# Antibody Fv variants against a TUDOR domain-containing protein

The target was the hypervirulence associated protein TUDOR domain-containing protein from Dikarya.

Target sequence: MCDNKVTDKHENVINPGDYVGTKIRGGMHEGHVEEIIMDQKRAEEVAVKNPPKVRFKNKNGKMVAHNPSTLEINDTQ

Starting Fv, with the heavy chain (HC) and light chain (LC) each numbered sequentially: VH: QVQLVQSGAEVKKPGASVKVSCKASGYTFTSYLMHWVRQAPGQGLEWMGRINPENGHAKYAPRLQDRVTMTRDTSTSTVYMELSSLRSEDTAVYYCARGQPGTPILYWGQGTTVTVSS VL: DVVMTQSPLSLPVTLGQPASISCKSSQSLLNAFGHNALHWFQQRPGQSPRRLIYKASNRDSGVPDRFSGSGSGTDFTLKISRVEAEDVGVYYCMQSLKVQRTFGQGTRLEIK

Predicted starting complex, target first:
């Protein structure tokens, strides 16, 4: 329950539905969090490495996954 | 038109709790975050937290985190803010305020005066 | 916490003259999305706050063009080109870089 928390680079807890982003080479990945991947079995199912990972659809429509600590929650509202 | 209508004024004793409501209309309730901001008499604005009405997840100001709870009722398009263990310094006008994608905190409720006195 | 410092805290102004309010943050407000997460609000006597400027320089709909915002990073300014009687009130800056929003102390604008 509360032990499944992951935090962004500013130590804010990341929840499904939060808007997140990170700089990458050549641009930015950003989108609404769809899933927080905590265990190795789920990581293998979605082809990501080294959980925990935060998975979201980028603005170009592709699914990406990033380490929680590299992300910034953008509460644009 | 977007409207945020808050519950009426409250007078409470120290140690009690208060629950303020904010009824939203004129837009899709679950699509926008709702913030709570308070203002003590003659003082500035203090952000208390915000709730995502779609899933009920809230984030709180660290200073208030132990005493504040935000909830919502999607069937009535209403958000609630409850503050427990009230102290005299909690005397303030409490505002709900809605954001808009790309433009934070845009629409404000009329405010609810909460007075904490012995 | 991101600390927002406004100056001056009290700003008496002659009608028709310009006014300028400074807001400084304890850290850069330029976010990973390329925006300055700094916004300005007006609170007239007895009223709820009203947003004037978002993302440092974007004027909200219905806000007179005598209001303008500028600045980047840690230093921001709200300007009123010609103060009118209806501009009396308290002006706040707010940062939205962190989920925890923080406001400046407020600048009280009065007609002298």
């Amino acid at each position: 329950m509360c032990d499944n928390k992951v935090t962004d680079k500013h130590e804010n807890v990341i929840n499904p539905g939060d808007y997140v982003g990170t700089k990458i080479r050549g641009g930015m990945h950003e989108g609404h969090v769809e899933e927080i991947i905590m265990d190795q079995k789920r990581a293998e199912e979605v082809a990501v490495k080294n959980p925990p990972k935060v998975r979201f659809k980028n603005k170009n429509g592709k699914m990406v996954a990033h380490n929680p600590s590299t992300l910034e929650i953008n509460d644009t509202q | 038109q977007v409207q945020l209508v808050q519950s009426g004024a409250e007078v409470k004793k120290p140690g009690a709790s208060v629950k303020v409501s904010c009824k939203a209309s004129g837009y899709t309730f679950t699509s926008y975050l709702m913030h709570w901001v308070r203002q003590a008499p003659g003082q500035g604005l203090e952000w208390m937290g915000r709730i995502n009405p779609e899933n009920g997840h809230a984030k709180y100001a660290p200073r208030l985190q132990d005493r504040v709870t935000m909830t919502r009722d999607t069937s009535t398009s209403t958000v609630y803010m409850e503050l427990s263990s009230l102290r005299s310094e909690d005397t303030a006008v409490y505002y709900c305020a809605r954001g808009q994608p790309g433009t934070p905190i845009l629409y404000w409720g009329q405010g609810t005066t909460v007075t904490v006195s012995s | 916490d991101v600390v927002m410092t406004q100056s001056p805290l009290s700003l008496p102004v002659t009608l028709g003259q310009p006014a300028s309010i400074s807001c400084k943050s304890s850290q850069s407000l330029l976010n990973a999305f390329g925006h300055n997460a700094l916004h300005w609000f007006q609170q007239r006597p007895g009223q709820s706050p009203r947003r004037l400027i978002y993302k440092a320089s974007n004027r909200d709909s219905g806000v007179p063009d005598r209001f303008s915002g500028s600045g980047s990073g840690t230093d921001f300014t709200l300007k009123i080109s010609r103060v009118e009687a209806e501009d009396v009130g308290v002006y706040y800056c707010m940062q939205s870089l962190k989920v925890q929003r923080t406001f400046g102390q407020g600048t009280r604008l009065e007609i002298k």

All structures and outcomes below came from computed predictions of the interface, and none was measured.

## 1. LC F33->W

Upon LC F33->W, the complex was predicted to form more readily. In CDR-L1, phenylalanine had rested against target G21, M28, E30 and N74. Tryptophan kept these contacts, reached target Y19, V20 and E72, and hydrogen-bonded to E30. Its larger ring and NH donor probably suited this mostly strand surface, outweighing the loss of HC P104 packing on target T76 and Q77. This mutant became the current lead.

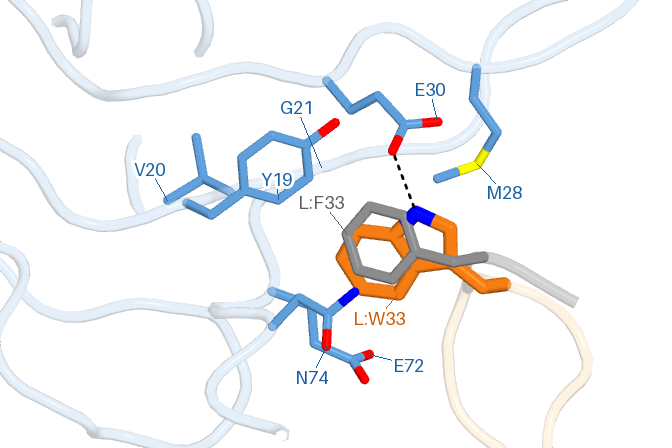
LC F33->W is shown with the old side chain in gray, the new one in orange, and target Y19, V20, G21, M28, E30, E72 and N74 in blue. Here and below, any dashes link polar atoms that lie close in one sampled model; a bond that most other predictions lack is treated as absent in the text.

## 2. LC A32->K

The binder with LC A32->K was expected to bind far less avidly than the current lead. This CDR-L1 alanine had packed against target E72 and bonded to it through the backbone. With lysine, the complex could not be modelled reliably, so no contacts were available to explain the decline. Alanine was retained.

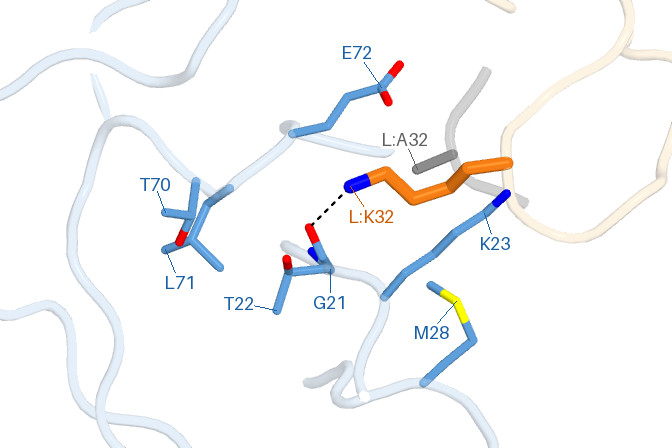
LC A32->K is shown with target G21, T22, K23, M28, T70, L71 and E72.

## 3. HC G99->D

Mutant HC G99->D behaved in the predictions much like the current lead. Glycine, in CDR-H3, had grazed target Q77, and aspartate only brushed D75 and T76, while LC V99 lost its backbone hydrogen bond to target N12. The acid apparently found no useful partner and was not kept.

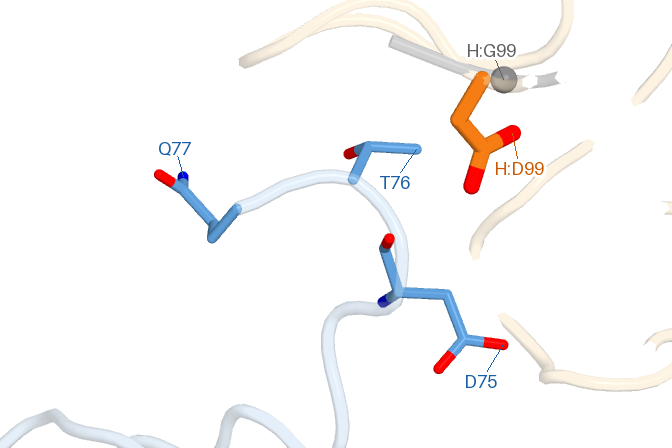
HC G99->D is shown beside target D75, T76 and Q77.

## 4. HC I105->V

The computed outcome of HC I105->V was a complex of about the same stability. Neither residue made lasting contact with the target from this CDR-H3 position, which probably explains why removing a methyl group mattered little. The change was set aside.

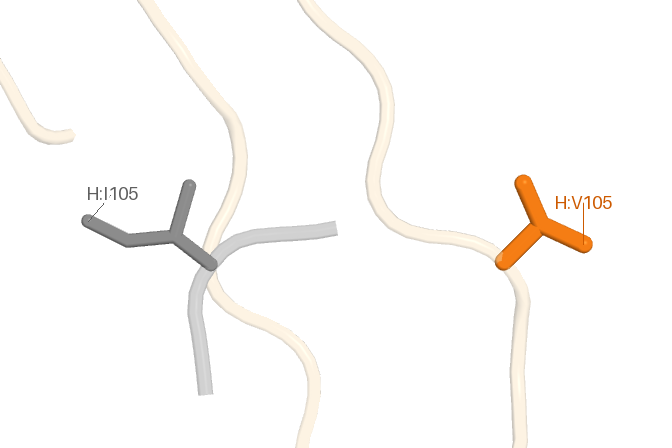
HC I105->V is shown with the old binder laid onto the new pose and no target residue close enough to draw.

## 5. HC K59->L

HC K59->L was predicted to leave the binder about as potent at binding as the current lead. The CDR-H2 lysine had formed a salt bridge with target D18 and a hydrogen bond to the V13 backbone. Leucine made no persistent contact, and HC R50 lost its salt bridge to target D75. New packing of HC P101 and HC P104 against target Q77 may have compensated. Lysine stayed.

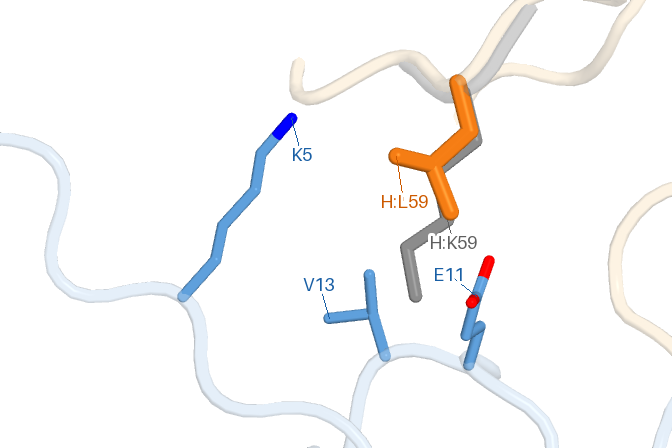
HC K59->L is shown with target K5, E11 and V13, with the old binder laid onto the new pose.

## 6. LC L97->N

Upon LC L97->N, the complex was predicted to form less readily. Leucine in CDR-L3 had packed against target H10, whereas the more polar asparagine held no stable contact. LC A32 also lost its hold on target E72, and LC V99 its backbone bond to target N12. This suggested that leucine helped seat both light-chain loops, and it was retained.

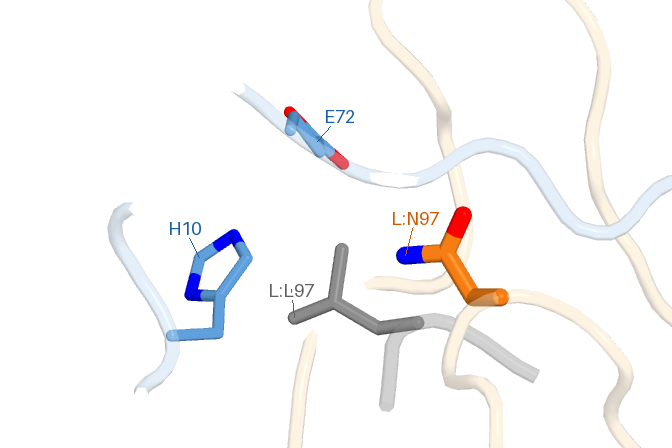
LC L97->N is shown with target H10 and E72.

## 7. HC G99->Q and LC W33->S

The binder with HC G99->Q and LC W33->S was expected to bind less avidly than the current lead. Glutamine gained packing and a hydrogen bond to the backbone at target D75. Serine, however, reduced the broad tryptophan footprint to a glancing contact with target M28, and LC A32 stopped packing against target E72. Loss of the ring was the likelier cause, although neither change was tested alone. Both were dropped.

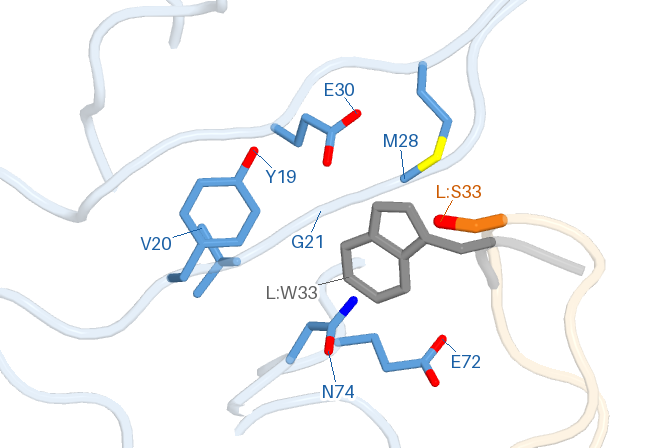
LC W33->S is shown with target Y19, V20, G21, M28, E30, E72 and N74.

## 8. LC A32->Y

Mutant LC A32->Y behaved as an improved binder in the predictions. Tyrosine preserved alanine's contacts with target E72 and extended across K9, G21, T22, K23 and M28, with hydrogen bonds to K9 and the T70 backbone. An aromatic ring with a polar tip plausibly suited this mix of aliphatic stretches and polar groups. Although LC V99 lost its backbone bond to target N12, the mutant became the current lead.

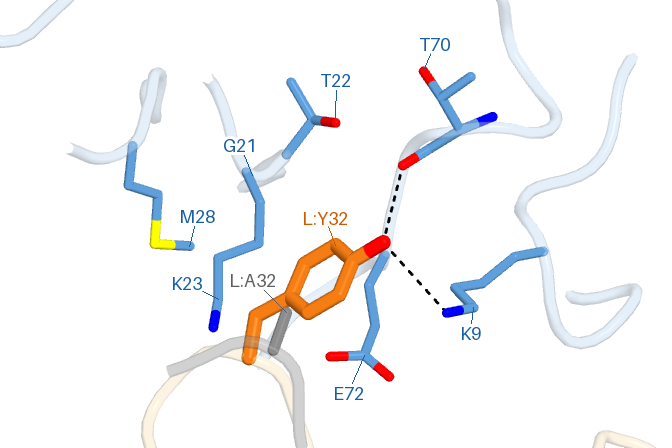
LC A32->Y is shown with target K9, G21, T22, K23, M28, T70 and E72.

## 9. HC Q100->Y, HC G102->I and LC L97->T

The computed outcome of HC Q100->Y, HC G102->I and LC L97->T was a strongly destabilized complex. In CDR-H3, tyrosine remained as peripheral as glutamine, while isoleucine kept glycine's backbone bond to target T76 but not that to D75. Threonine gave up leucine's packing on target H10, and LC Y32 lost contact with target G21 and E72. New contacts from HC Y32 to target Q77 and HC K59 to target N15 did not offset this. The light-chain losses resembled those of mutant 6, but no single change could be blamed, and none was kept.

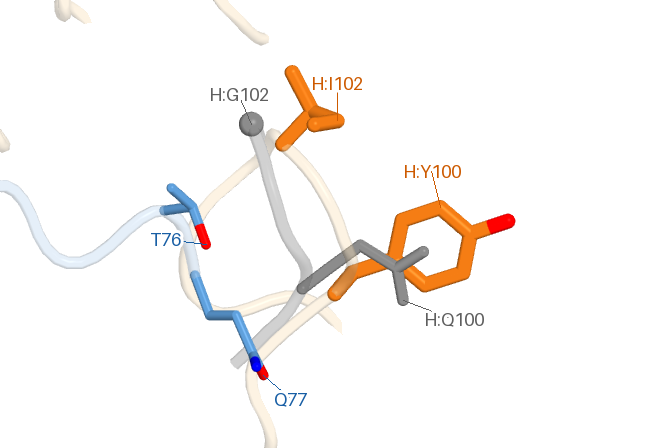
HC G102->I and HC Q100->Y are shown with target T76 and Q77, with the old binder laid onto the new pose.

## 10. HC G99->V and LC R101->Q

Together, HC G99->V and LC R101->Q were predicted to render the binder more potent at binding. Valine grazed target D75 where glycine had grazed Q77. In CDR-L3, glutamine lost arginine's hydrogen bond to the target Q77 backbone and formed nothing lasting in its place. The contacts did not explain the gain, and the changes were carried forward as a pair.

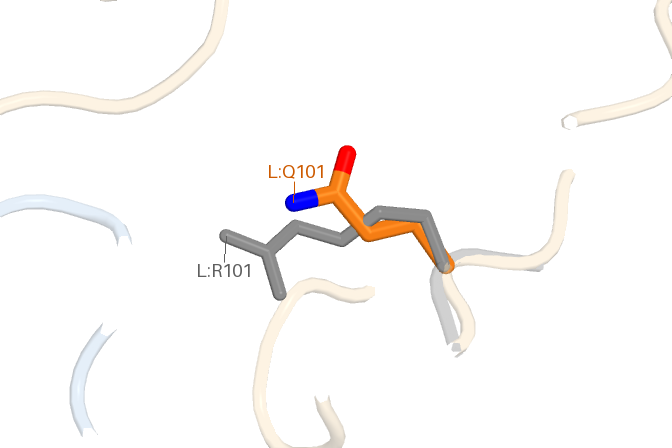
LC R101->Q is shown with the old binder laid onto the new pose and no target residue near enough to draw.

## 11. HC H57->I

Upon HC H57->I, the complex was predicted to form more readily. Both residues packed against target N15 from CDR-H2. The branched, nonpolar isoleucine may have fitted that surface more closely, although the unchanged contacts did not establish a reason. This mutant became the current lead.

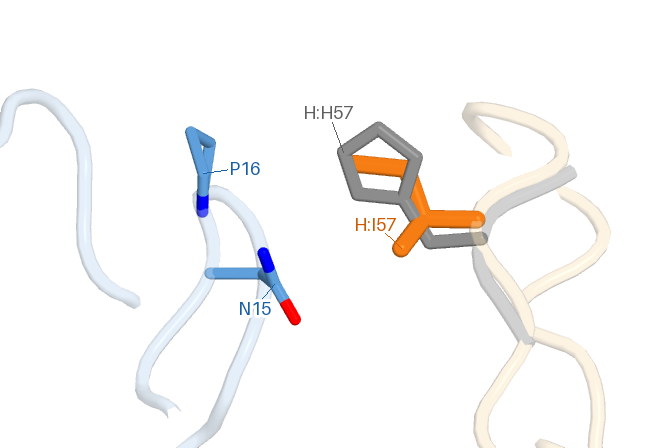
HC H57->I is shown beside target N15 and P16.

## 12. LC Y32->A

The binder with LC Y32->A was expected to bind about as avidly as the current lead. Alanine kept the packing and backbone bond at target E72 but gave up K9, G21, T22, K23, T70 and L71. HC T103 also lost its backbone bond to target T76. In contrast to mutant 8, tyrosine offered little advantage in this background, for reasons the contacts did not reveal. The current lead kept tyrosine.

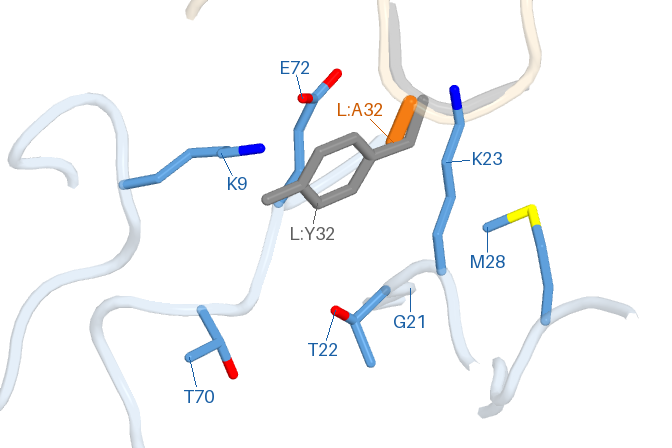
LC Y32->A is shown with target K9, G21, T22, K23, M28, T70 and E72.

## 13. HC G102->P

Mutant HC G102->P was modelled as roughly equivalent to the current lead. Proline lost glycine's backbone hydrogen bond with target T76 and only skimmed T76 and Q77, while neighbouring HC P101 gained packing on target Q77. The loss and gain may have balanced, and the change was not adopted.

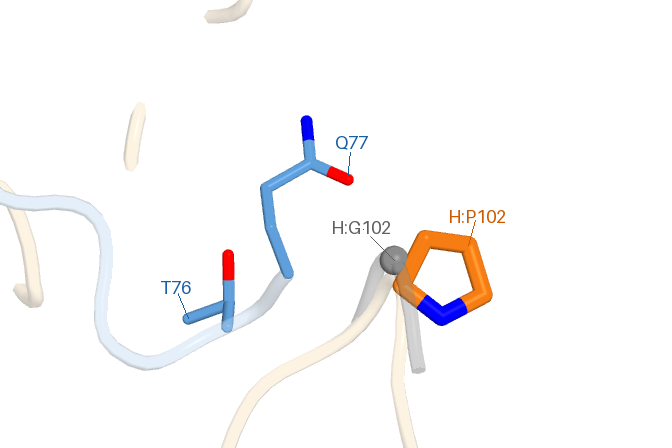
HC G102->P is shown beside target T76 and Q77.

## 14. LC W33->I

The computed outcome of LC W33->I was essentially unchanged stability. Of the tryptophan contacts, isoleucine kept only target M28, and HC T103 lost its bond to target T76. However, LC Y32 traded packing on target K9 and K23 for packing and a hydrogen bond at E30, and HC K59 gained a bond to target N15. The adjacent tyrosine may thus have partly substituted for the missing ring. Tryptophan was retained.

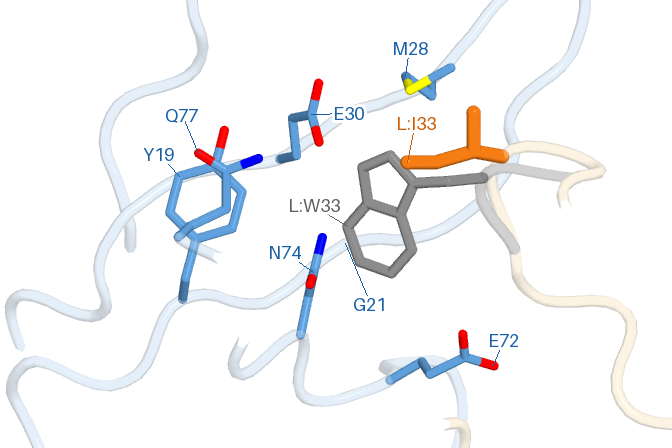
LC W33->I is shown with target Y19, G21, M28, E30, E72, N74 and Q77.

## 15. HC G102->F, LC Y32->I and LC W33->F

HC G102->F, LC Y32->I and LC W33->F were predicted to render the binder less potent at binding. HC F102 kept the backbone bond to target T76 and added packing on Q77. LC I32 preserved much of tyrosine's packing but not its bond to target T70, while LC F33 lost target Y19, V20, E72 and the hydrogen bond to E30. Removing both side-chain donors from this part of CDR-L1 was a plausible cause, though not an isolated one. The changes were discarded.

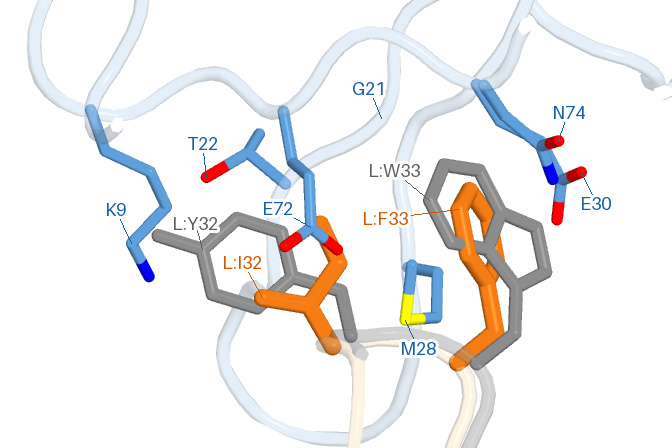
LC Y32->I and LC W33->F are shown with target K9, G21, T22, M28, E30, E72 and N74.

## 16. HC G102->P, HC P104->G and LC Y32->A

Upon HC G102->P, HC P104->G and LC Y32->A, the complex was predicted to form more readily. HC P102 made a backbone bond to target T76, as glycine had, and HC G104 only brushed T76, like the proline before it. HC P101 gained packing on target Q77, while LC A32 retained only the contacts with target E72. Since HC G102->P and LC Y32->A had each been neutral alone, the gain probably involved HC P104->G or the combination, perhaps through a shift in where CDR-H3 was rigid. All three changes were kept.

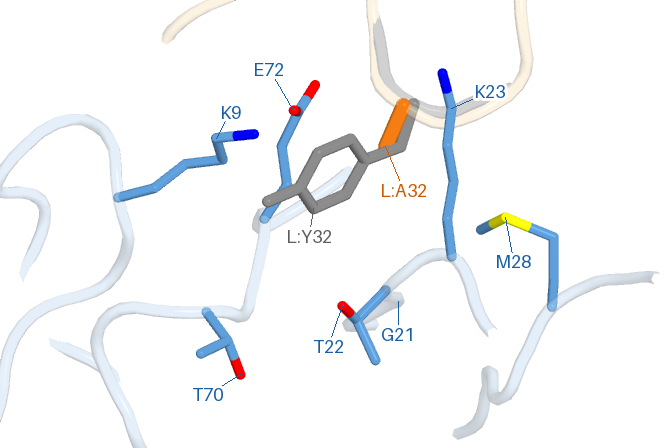
LC Y32->A is shown among target K9, G21, T22, K23, M28, T70 and E72.

## Final design and target preferences

Mutant 16 was the best overall, with a confidently modelled interface and far better predicted binding than the start. It carried HC H57->I, HC G99->V, HC G102->P, HC P104->G, LC F33->W and LC R101->Q.

Final sequence: VH: QVQLVQSGAEVKKPGASVKVSCKASGYTFTSYLMHWVRQAPGQGLEWMGRINPENGIAKYAPRLQDRVTMTRDTSTSTVYMELSSLRSEDTAVYYCARVQPPTGILYWGQGTTVTVSS VL: DVVMTQSPLSLPVTLGQPASISCKSSQSLLNAWGHNALHWFQQRPGQSPRRLIYKASNRDSGVPDRFSGSGSGTDFTLKISRVEAEDVGVYYCMQSLKVQQTFGQGTRLEIK

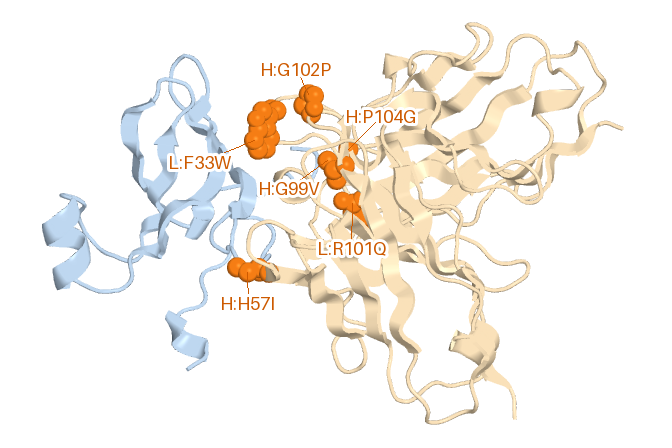
The whole final complex is shown with the target in pale blue, the binder in pale orange, and side chains that differ from the start as orange spheres.

In the light chain, the predictions favored a large aromatic donor, LC W33, over the target strands around Y19, G21, M28 and E30, although isoleucine was tolerated beside LC Y32. They also favored nonpolar LC L97 against target H10, supported by LC K98 on the same residue and LC V99 on target N12 and I73. At LC position 32, either alanine or tyrosine preserved the backbone bond to target E72.

In the heavy chain, the predictions favored nonpolar HC I57 against target N15, and a CDR-H3 that placed HC V99, HC P101 and HC P102 along target T76 and Q77. HC V99 was favored together with LC Q101, and HC P102 only in combination with HC G104 and LC A32. Basic HC R50 paired with target D18 and D75, whereas the salt bridge from HC K59 appeared dispensable.

The predictions disfavored lysine at LC position 32 most clearly, and also asparagine at LC position 97. On the weaker evidence of combined changes, they argued against LC T97, serine or phenylalanine in place of LC W33, and bulky residues at HC position 102.